Our target was an FHA domain-containing protein from Cyanobacteriota: MITLTLLHPLQSIPVQNWTFGTESVVRVGRSTDNDVVLYSAVVSRHHVELRQDGDQWKVVNLGTNGTYIDGKRVDECDAKDGLIIRLASSGPKIQIRLEGEDNENSSVGTTSKRSSKMNANDKSKDTLVNQDT

Our starting binder was this nanobody: QVQLVETGGGLVQPGGSLRLSCTASGFAFSDSWMNWVRQAPGKGLEWLSRISGDGGSTKYADSVKGRFTISRDNAKNTLYLQMNSLQPDDTAVYFCARSAPDVPPALNAIDSWGQGTQVTVSS

Computed backbone of the complex, before any changes:
Amino acid sequence: MITLTLLHPLQSIPVQNWTFGTESVVRVGRSTDNDVVLYSAVVSRHHVELRQDGDQWKVVNLGTNGTYIDGKRVDECDAKDGLIIRLASSGPKIQIRLEGEDNENSSVGTTSKRSSKMNANDKSKDTLVNQDT
Amino acid sequence: QVQLVETGGGLVQPGGSLRLSCTASGFAFSDSWMNWVRQAPGKGLEWLSRISGDGGSTKYADSVKGRFTISRDNAKNTLYLQMNSLQPDDTAVYFCARSAPDVPPALNAIDSWGQGTQVTVSS
């Protein structure tokens, strides 16, 4: 299961979210034939795809203005839970959330992820400051 | 480059009125469709209203229809929201927002945001 959340660019407040349970490809762009439609002029009609390969999701840029992580353009990268991508360098921000199971112990690693009532504390890491314009 | 600055927020009693203003700079204001959006405490963003570039077309969310009026003054690069019959549920941060022409009146159509102004409706 993958959830894409459009974020307010300055405060990282959730604007809208989309959840996909069975899809192996999630298409994002300005065209209405995408799974996630963003009407910003800097977003290409078909801008970025989330593609599942086995248990891994990948971010694949298709847009001419690029897709950015931490201010750096990427053509393709592995998606991790909580990854924030930006469509164009100054465009919309999308947070990617990955959930393999609802309450099962399917996630490997820290149990604290399930008890992370402080997962929104990413702001305490100055995430907004690291989103340099 | 793009700047949207909201003013006119404050404390108002239930049943009262308030007028918000948004001053725009860094773009051709009259070419852009403008929106108001709010965030109530502990809630997500709610799209409220949109006005076309020439002011000839307006849209409202059902929650504010009949009580709020969007308008613009292109000579002053200023967007307005007249809010009447305010209730405690209208307490929120109000954002001025820009979208391109002819996009749907929805949150995913907004490409620029102001910082917001606080409106508090309380006795």

Residues are numbered sequentially along each chain, without an antibody scheme. Every structure and every effect of a replacement came from computational prediction, and nothing was measured.

The site spanned strands and loops of the target. From the binder's CDR3, V103, P104, N108 and A109 gathered around target Y39, while L107 met target V15 and D111 met target S40. From the framework, L45 lay against target I13 and V15, and W113 against target H8, P9 and V15. Each mutant was made from the best design so far, which I'll call the template.

## Mutant 1: P101I

We began with P101I, at a CDR3 proline that had no steady target contact. The predicted binding call was a loss, so the template stayed. The mutant could not be placed reliably, but proline restricts the backbone and may have been shaping the loop.

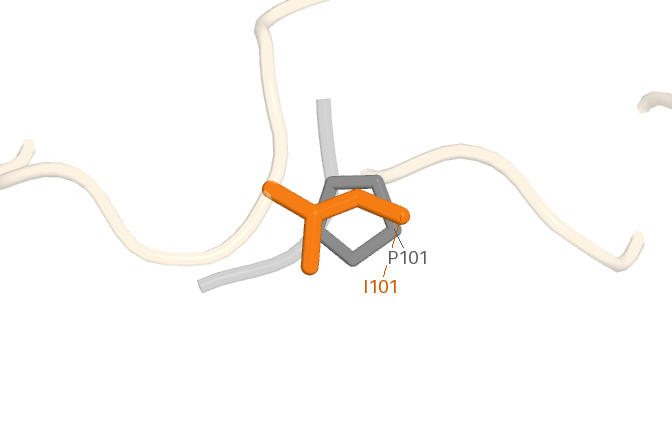
P101I on the earlier pose, old side chain gray and new orange, with no target residue (blue in other close-ups) near enough to draw. Only one of the repeated predictions is pictured each time, with dashes for its possible hydrogen bonds; the text counts only contacts that most of the models share.

## Mutant 2: P104F and N108F

The binder was altered by P104F and N108F. P104 had touched target Y39, while N108 had rested against target W18 and Y39 and hydrogen-bonded to the backbones of V37 and Y39. The predicted grip loosened, and no dependable arrangement emerged. Phenylalanine's ring cannot supply asparagine's hydrogen bonds, though either replacement could have been responsible.

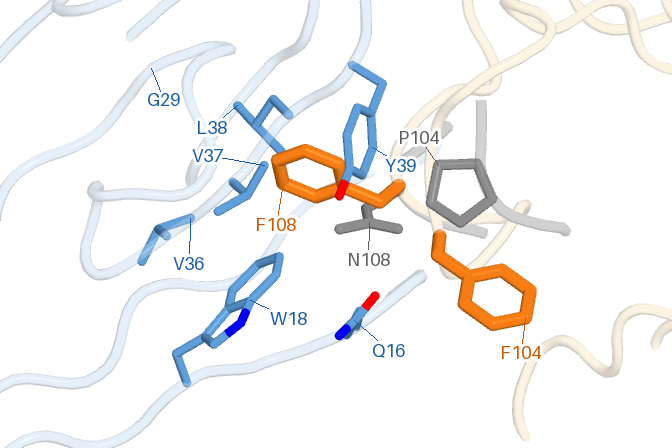
P104F and N108F on the earlier pose, near target W18, V37 and Y39.

## Mutant 3: V103I and P105G

V103I enlarged a side chain touching target Y39, and P105G removed a CDR3 proline with no regular partner. The model said the pair weakened the interface, and left the new contacts unresolved. Extra bulk or a floppier loop might explain that.

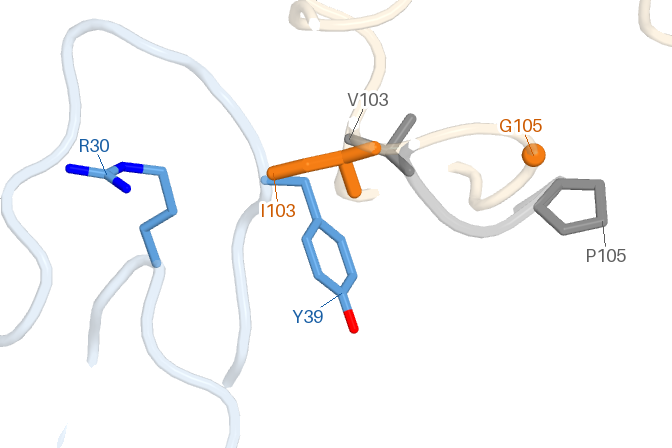
V103I and P105G on the earlier pose, with target R30 and Y39.

## Mutant 4: P104I and N108V

P104I and N108V changed two neighbours of target Y39, including the asparagine bonded to target V37. Predicted binding trailed the template's, and the mutant's placement was uncertain. Both newcomers were branched and hydrophobic, so the cost may have been lost rigidity, lost polarity or both.

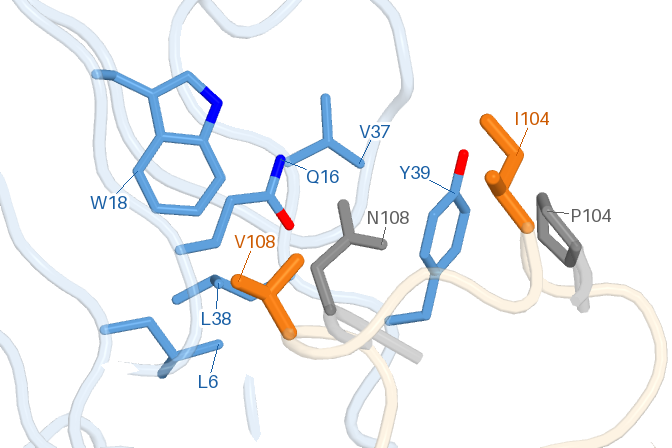
P104I and N108V on the earlier pose, beside target W18, V37 and Y39.

## Mutant 5: N108F and A109S

N108F came with A109S, at two positions that had leaned on target Y39. The computed call was a loss, with no trustworthy structure. Serine added only a hydroxyl, so I suspected the larger change at 108, though this pair could not establish it.

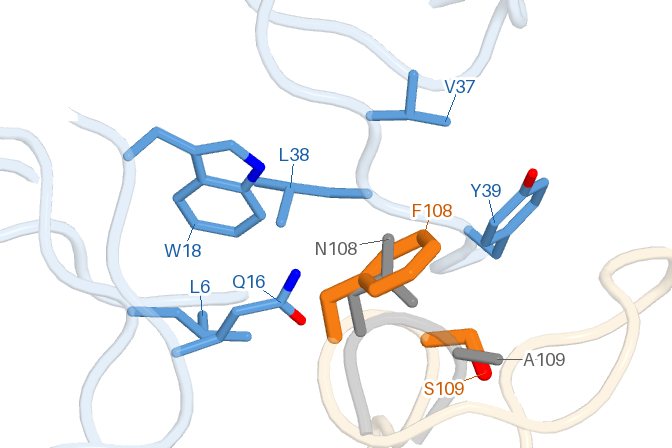
N108F and A109S on the earlier pose, with target W18, V37 and Y39.

## Mutant 6: N108Q

The binder was altered by N108Q alone, lengthening the residue beside target W18, V37 and Y39 by one carbon. Its modelled grip loosened, no clear pose formed, and the starting design remained the template. Because glutamine kept the amide, the likely lesson was that reach mattered as well as chemistry.

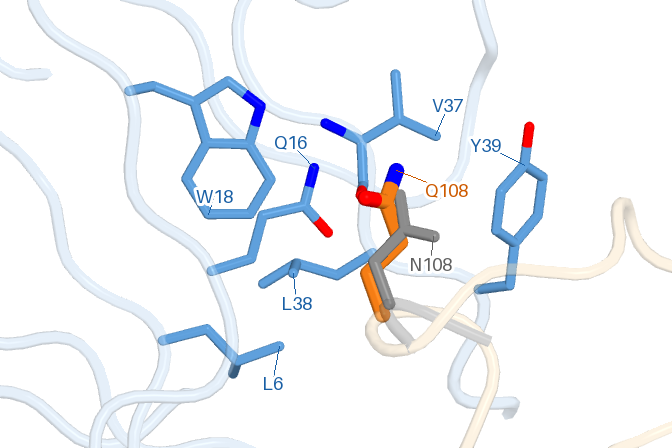
N108Q on the earlier pose, among target Q16, W18, V37 and Y39.

## Mutant 7: S32D and L107Y

S32D changed a CDR1 serine with no steady contact, and L107Y changed the leucine on target V15. The model said they strengthened the interface, and both entered the template.

Y107 kept target V15 and reached L128, while D32 found no partner. The pose shifted: binder F95 met target I13, A100 took over from P104 on target Y39, and N108 gained a backbone hydrogen bond to target Q16. The broader aromatic surface plausibly helped, but it was not tested alone.

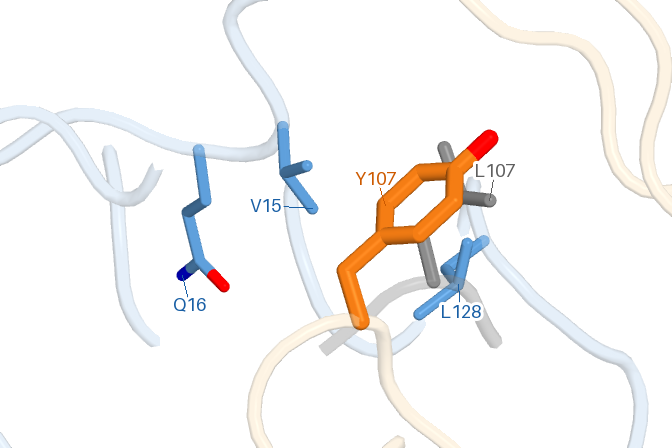
L107Y with target V15, Q16 and L128, the old binder laid onto the new pose.

## Mutant 8: V103I and N108V

V103I and N108V altered two contacts with target Y39, and N108 had also engaged target Q16, W18 and V37. Predicted binding fell far behind the template's. No reliable contacts could be read, but the result fitted a need for asparagine at 108.

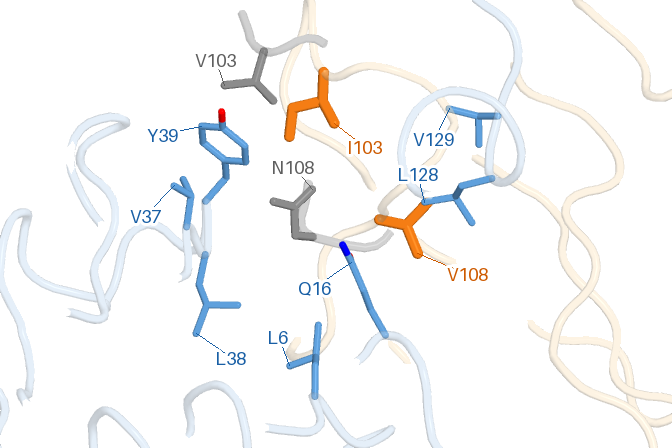
V103I and N108V on the earlier pose, near target Q16, V37 and Y39.

## Mutant 9: S57M and Y107T

S57M changed a CDR2 residue without a steady partner, and Y107T removed the ring lying on target V15 and L128. The predicted call was a large loss, with the binder's position unresolved. Threonine was probably too short to cover that surface, although methionine may have contributed.

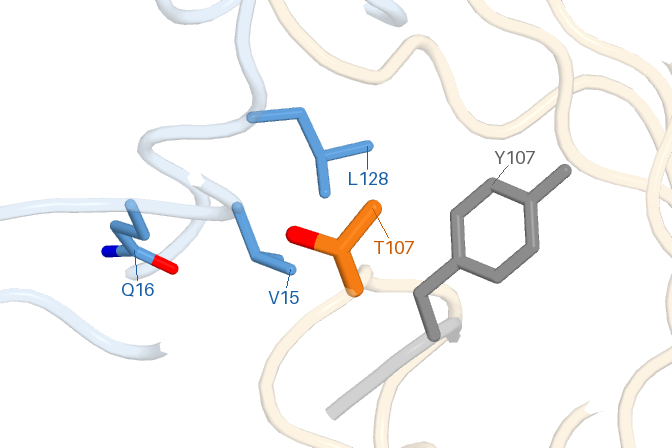
Y107T beside target V15, Q16 and L128.

## Mutant 10: T58K and A100M

The binder was altered by T58K, at a CDR2 position lacking steady contact, and A100M, at a CDR3 alanine touching target Y39. Its predicted grip stayed about as it was, and neither replacement was kept. In a shifted pose, K58 made a backbone hydrogen bond to target T133, and M100 grazed target Y39 and A41. Small gains and losses may have cancelled.

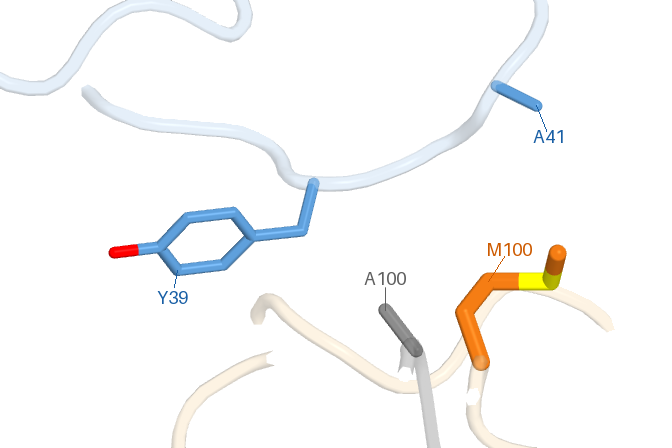
A100M beside target Y39 and A41.

## Mutant 11: N35G and Y107A

N35G trimmed a CDR1 residue with no regular target contact, and Y107A trimmed the tyrosine on target V15 and L128. The model said they weakened the interface, and offered no convincing pose. Alanine presumably left hydrophobic surface uncovered, while glycine could have unsettled the nanobody itself.

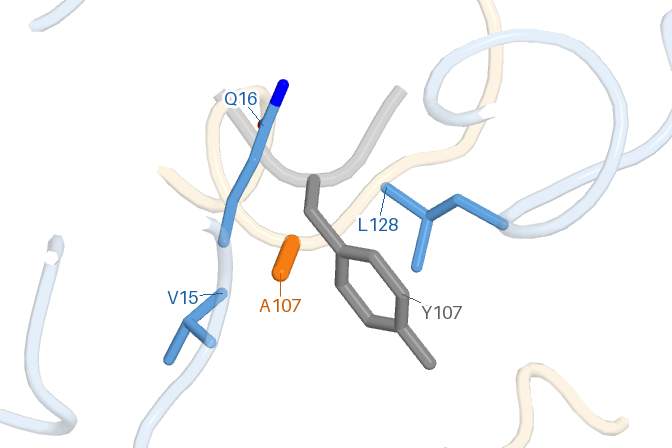
Y107A on the earlier pose, with target V15, Q16 and L128.

## Mutant 12: V103I and P105G

V103I and P105G returned on the newer template, where V103 touched target Y39 and P105 brushed target K125 and V129. Expected binding trailed the template's, with no settled placement. Crowding or added flexibility remained plausible, and the pair could not distinguish them.

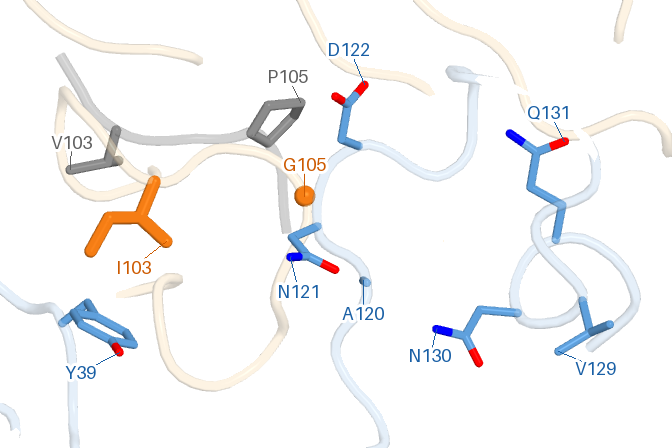
V103I and P105G near target Y39, V129, N130 and Q131.

## Mutant 13: P105E and D111E

P105E replaced the proline skimming target K125 and V129, and D111E lengthened the acid resting on target S40. The predicted call was a large gain, and both joined the template.

E105 lay against target T133. E111 stayed on target S40 and now hydrogen-bonded to it and to the backbone of target A41. As the pose moved, binder P104 regained target Y39 and A100 lost it. Glutamate's extra reach at 111 probably brought those bonds within range, though the credit belonged to the pair.

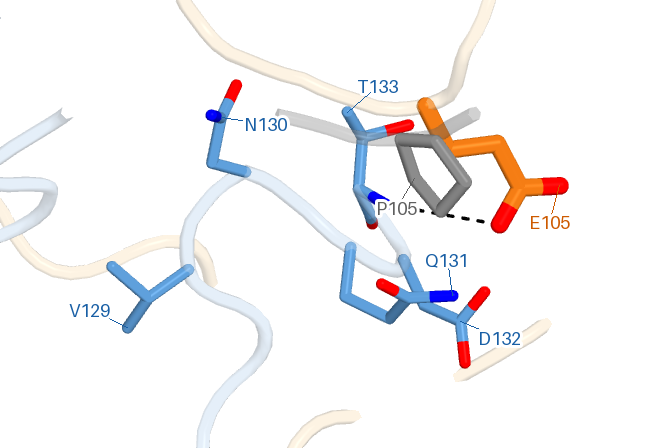
P105E alongside target V129 through T133.

## Mutant 14: V103L and Y107L

The binder was altered by V103L, at a contact with target Y39, and Y107L, at the ring then touching target V15 and M118. Its computed grip loosened sharply. In the shifted pose, L103 still met target Y39 and L107 still met V15, but no longer M118. That suggested a preference for tyrosine's larger surface, without clearing V103L.

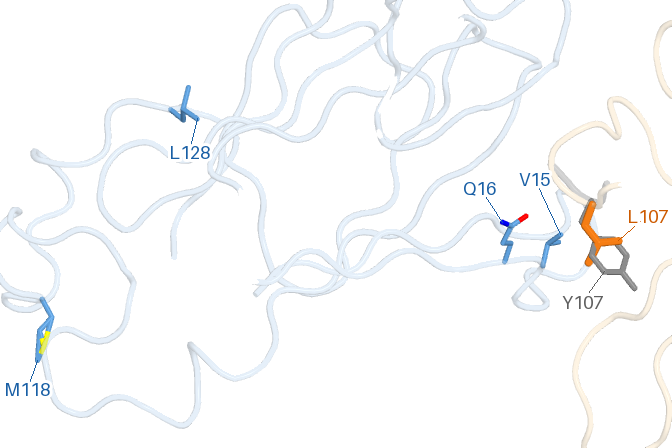
Y107L with target V15, Q16, M118 and L128.

## Mutant 15: R50K and N108G

R50K changed a CDR2 residue with no steady partner, while N108G stripped the side chain from the residue engaging target Q16, W18, V37 and Y39. The model said they greatly weakened the interface, and could not place the binder with confidence. Glycine could still form backbone bonds in principle, but it lacked the amide that probably helped anchor the loop.

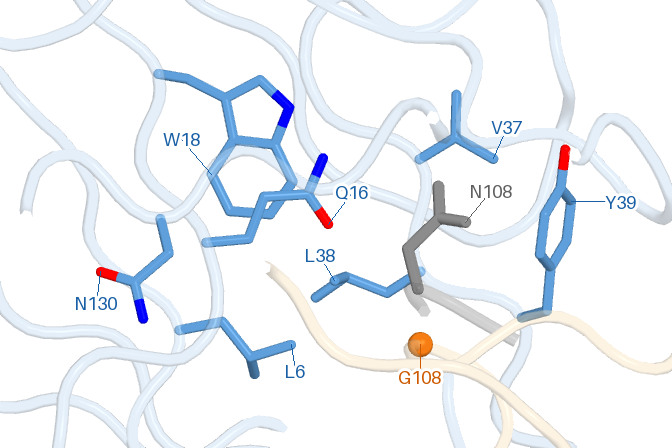
N108G among target Q16, W18, V37 and Y39.

## Mutant 16: A100L

A100L enlarged an alanine that by then had no steady target contact. Predicted binding surpassed the template's, and the replacement was carried forward. The pose shifted, yet L100 only brushed target A41, so the contacts did not explain the gain. Methionine had brought no clear benefit here, albeit with T58K and on an earlier template.

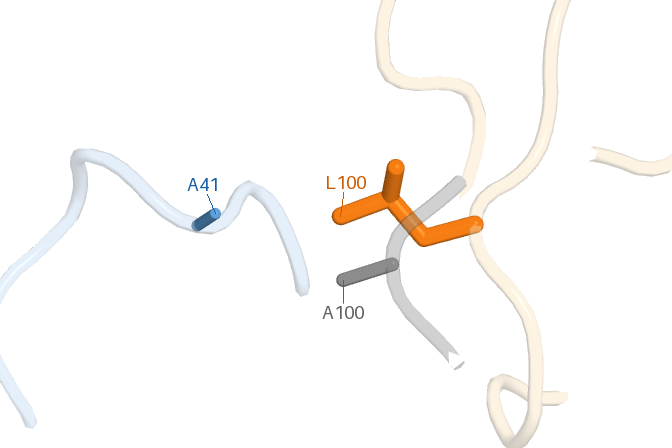
A100L next to target A41.

## Mutant 17: P101I

P101I was tried on this template, where the proline still lacked a steady partner. The predicted call was a large loss. I101 reached target Y39, but the pose moved and binder V103 and P104 both lost that ring. As in the first mutant, proline seemed to matter for positioning its neighbours.

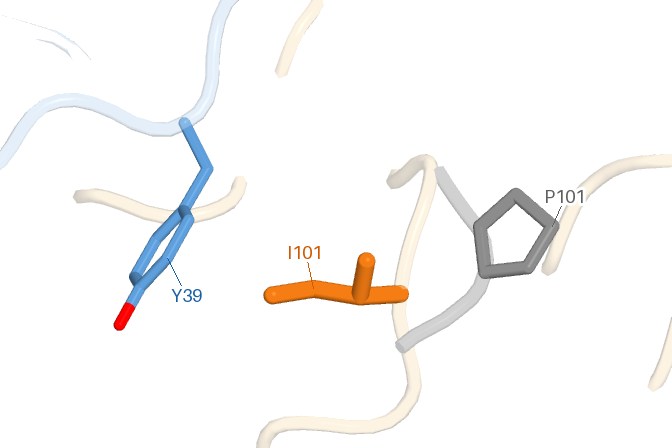
P101I with target Y39, the old binder laid onto the new pose.

The best design was therefore mutant 16, carrying S32D, A100L, P105E, L107Y and D111E: QVQLVETGGGLVQPGGSLRLSCTASGFAFSDDWMNWVRQAPGKGLEWLSRISGDGGSTKYADSVKGRFTISRDNAKNTLYLQMNSLQPDDTAVYFCARSLPDVPEAYNAIESWGQGTQVTVSS

Its interface was modelled with confidence, and its predicted binding far exceeded that of the starting nanobody.

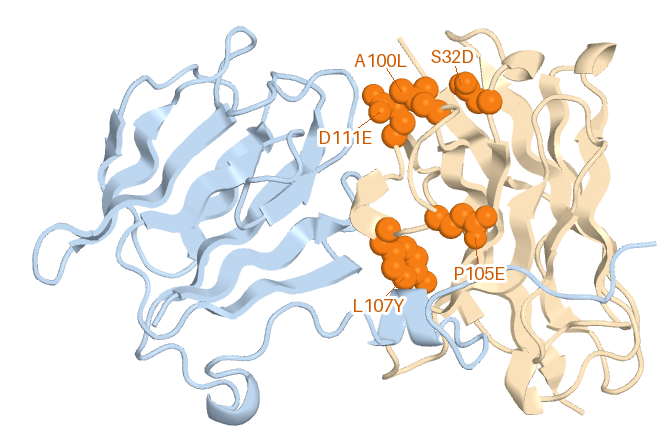
The whole final complex, target pale blue and binder pale orange, with side chains that differ from the start as orange spheres.

So what did this target want? The predictions favored a CDR3 that surrounded target Y39 with compact V103, P104 and A109, while N108 hydrogen-bonded to target Q16, V37 and Y39. They favored leucine at 100 and, each as part of a pair, tyrosine at 107 over target V15 and glutamate at 111 reaching target S40 and A41. Their companions, D32 and E105, had no steady contacts in the final complex. The framework completed the interface: hydrophobic L45, F95 and W113 covered the patch from target H8 to V15, and G114 and Q115 made backbone hydrogen bonds to target H8 and Q11, respectively.

The predictions argued against replacing N108, even with glutamine, and against trading P101 for isoleucine. With less certainty, since those replacements always came in pairs, they also argued against shrinking Y107, enlarging V103, replacing P104 or putting glycine at 105.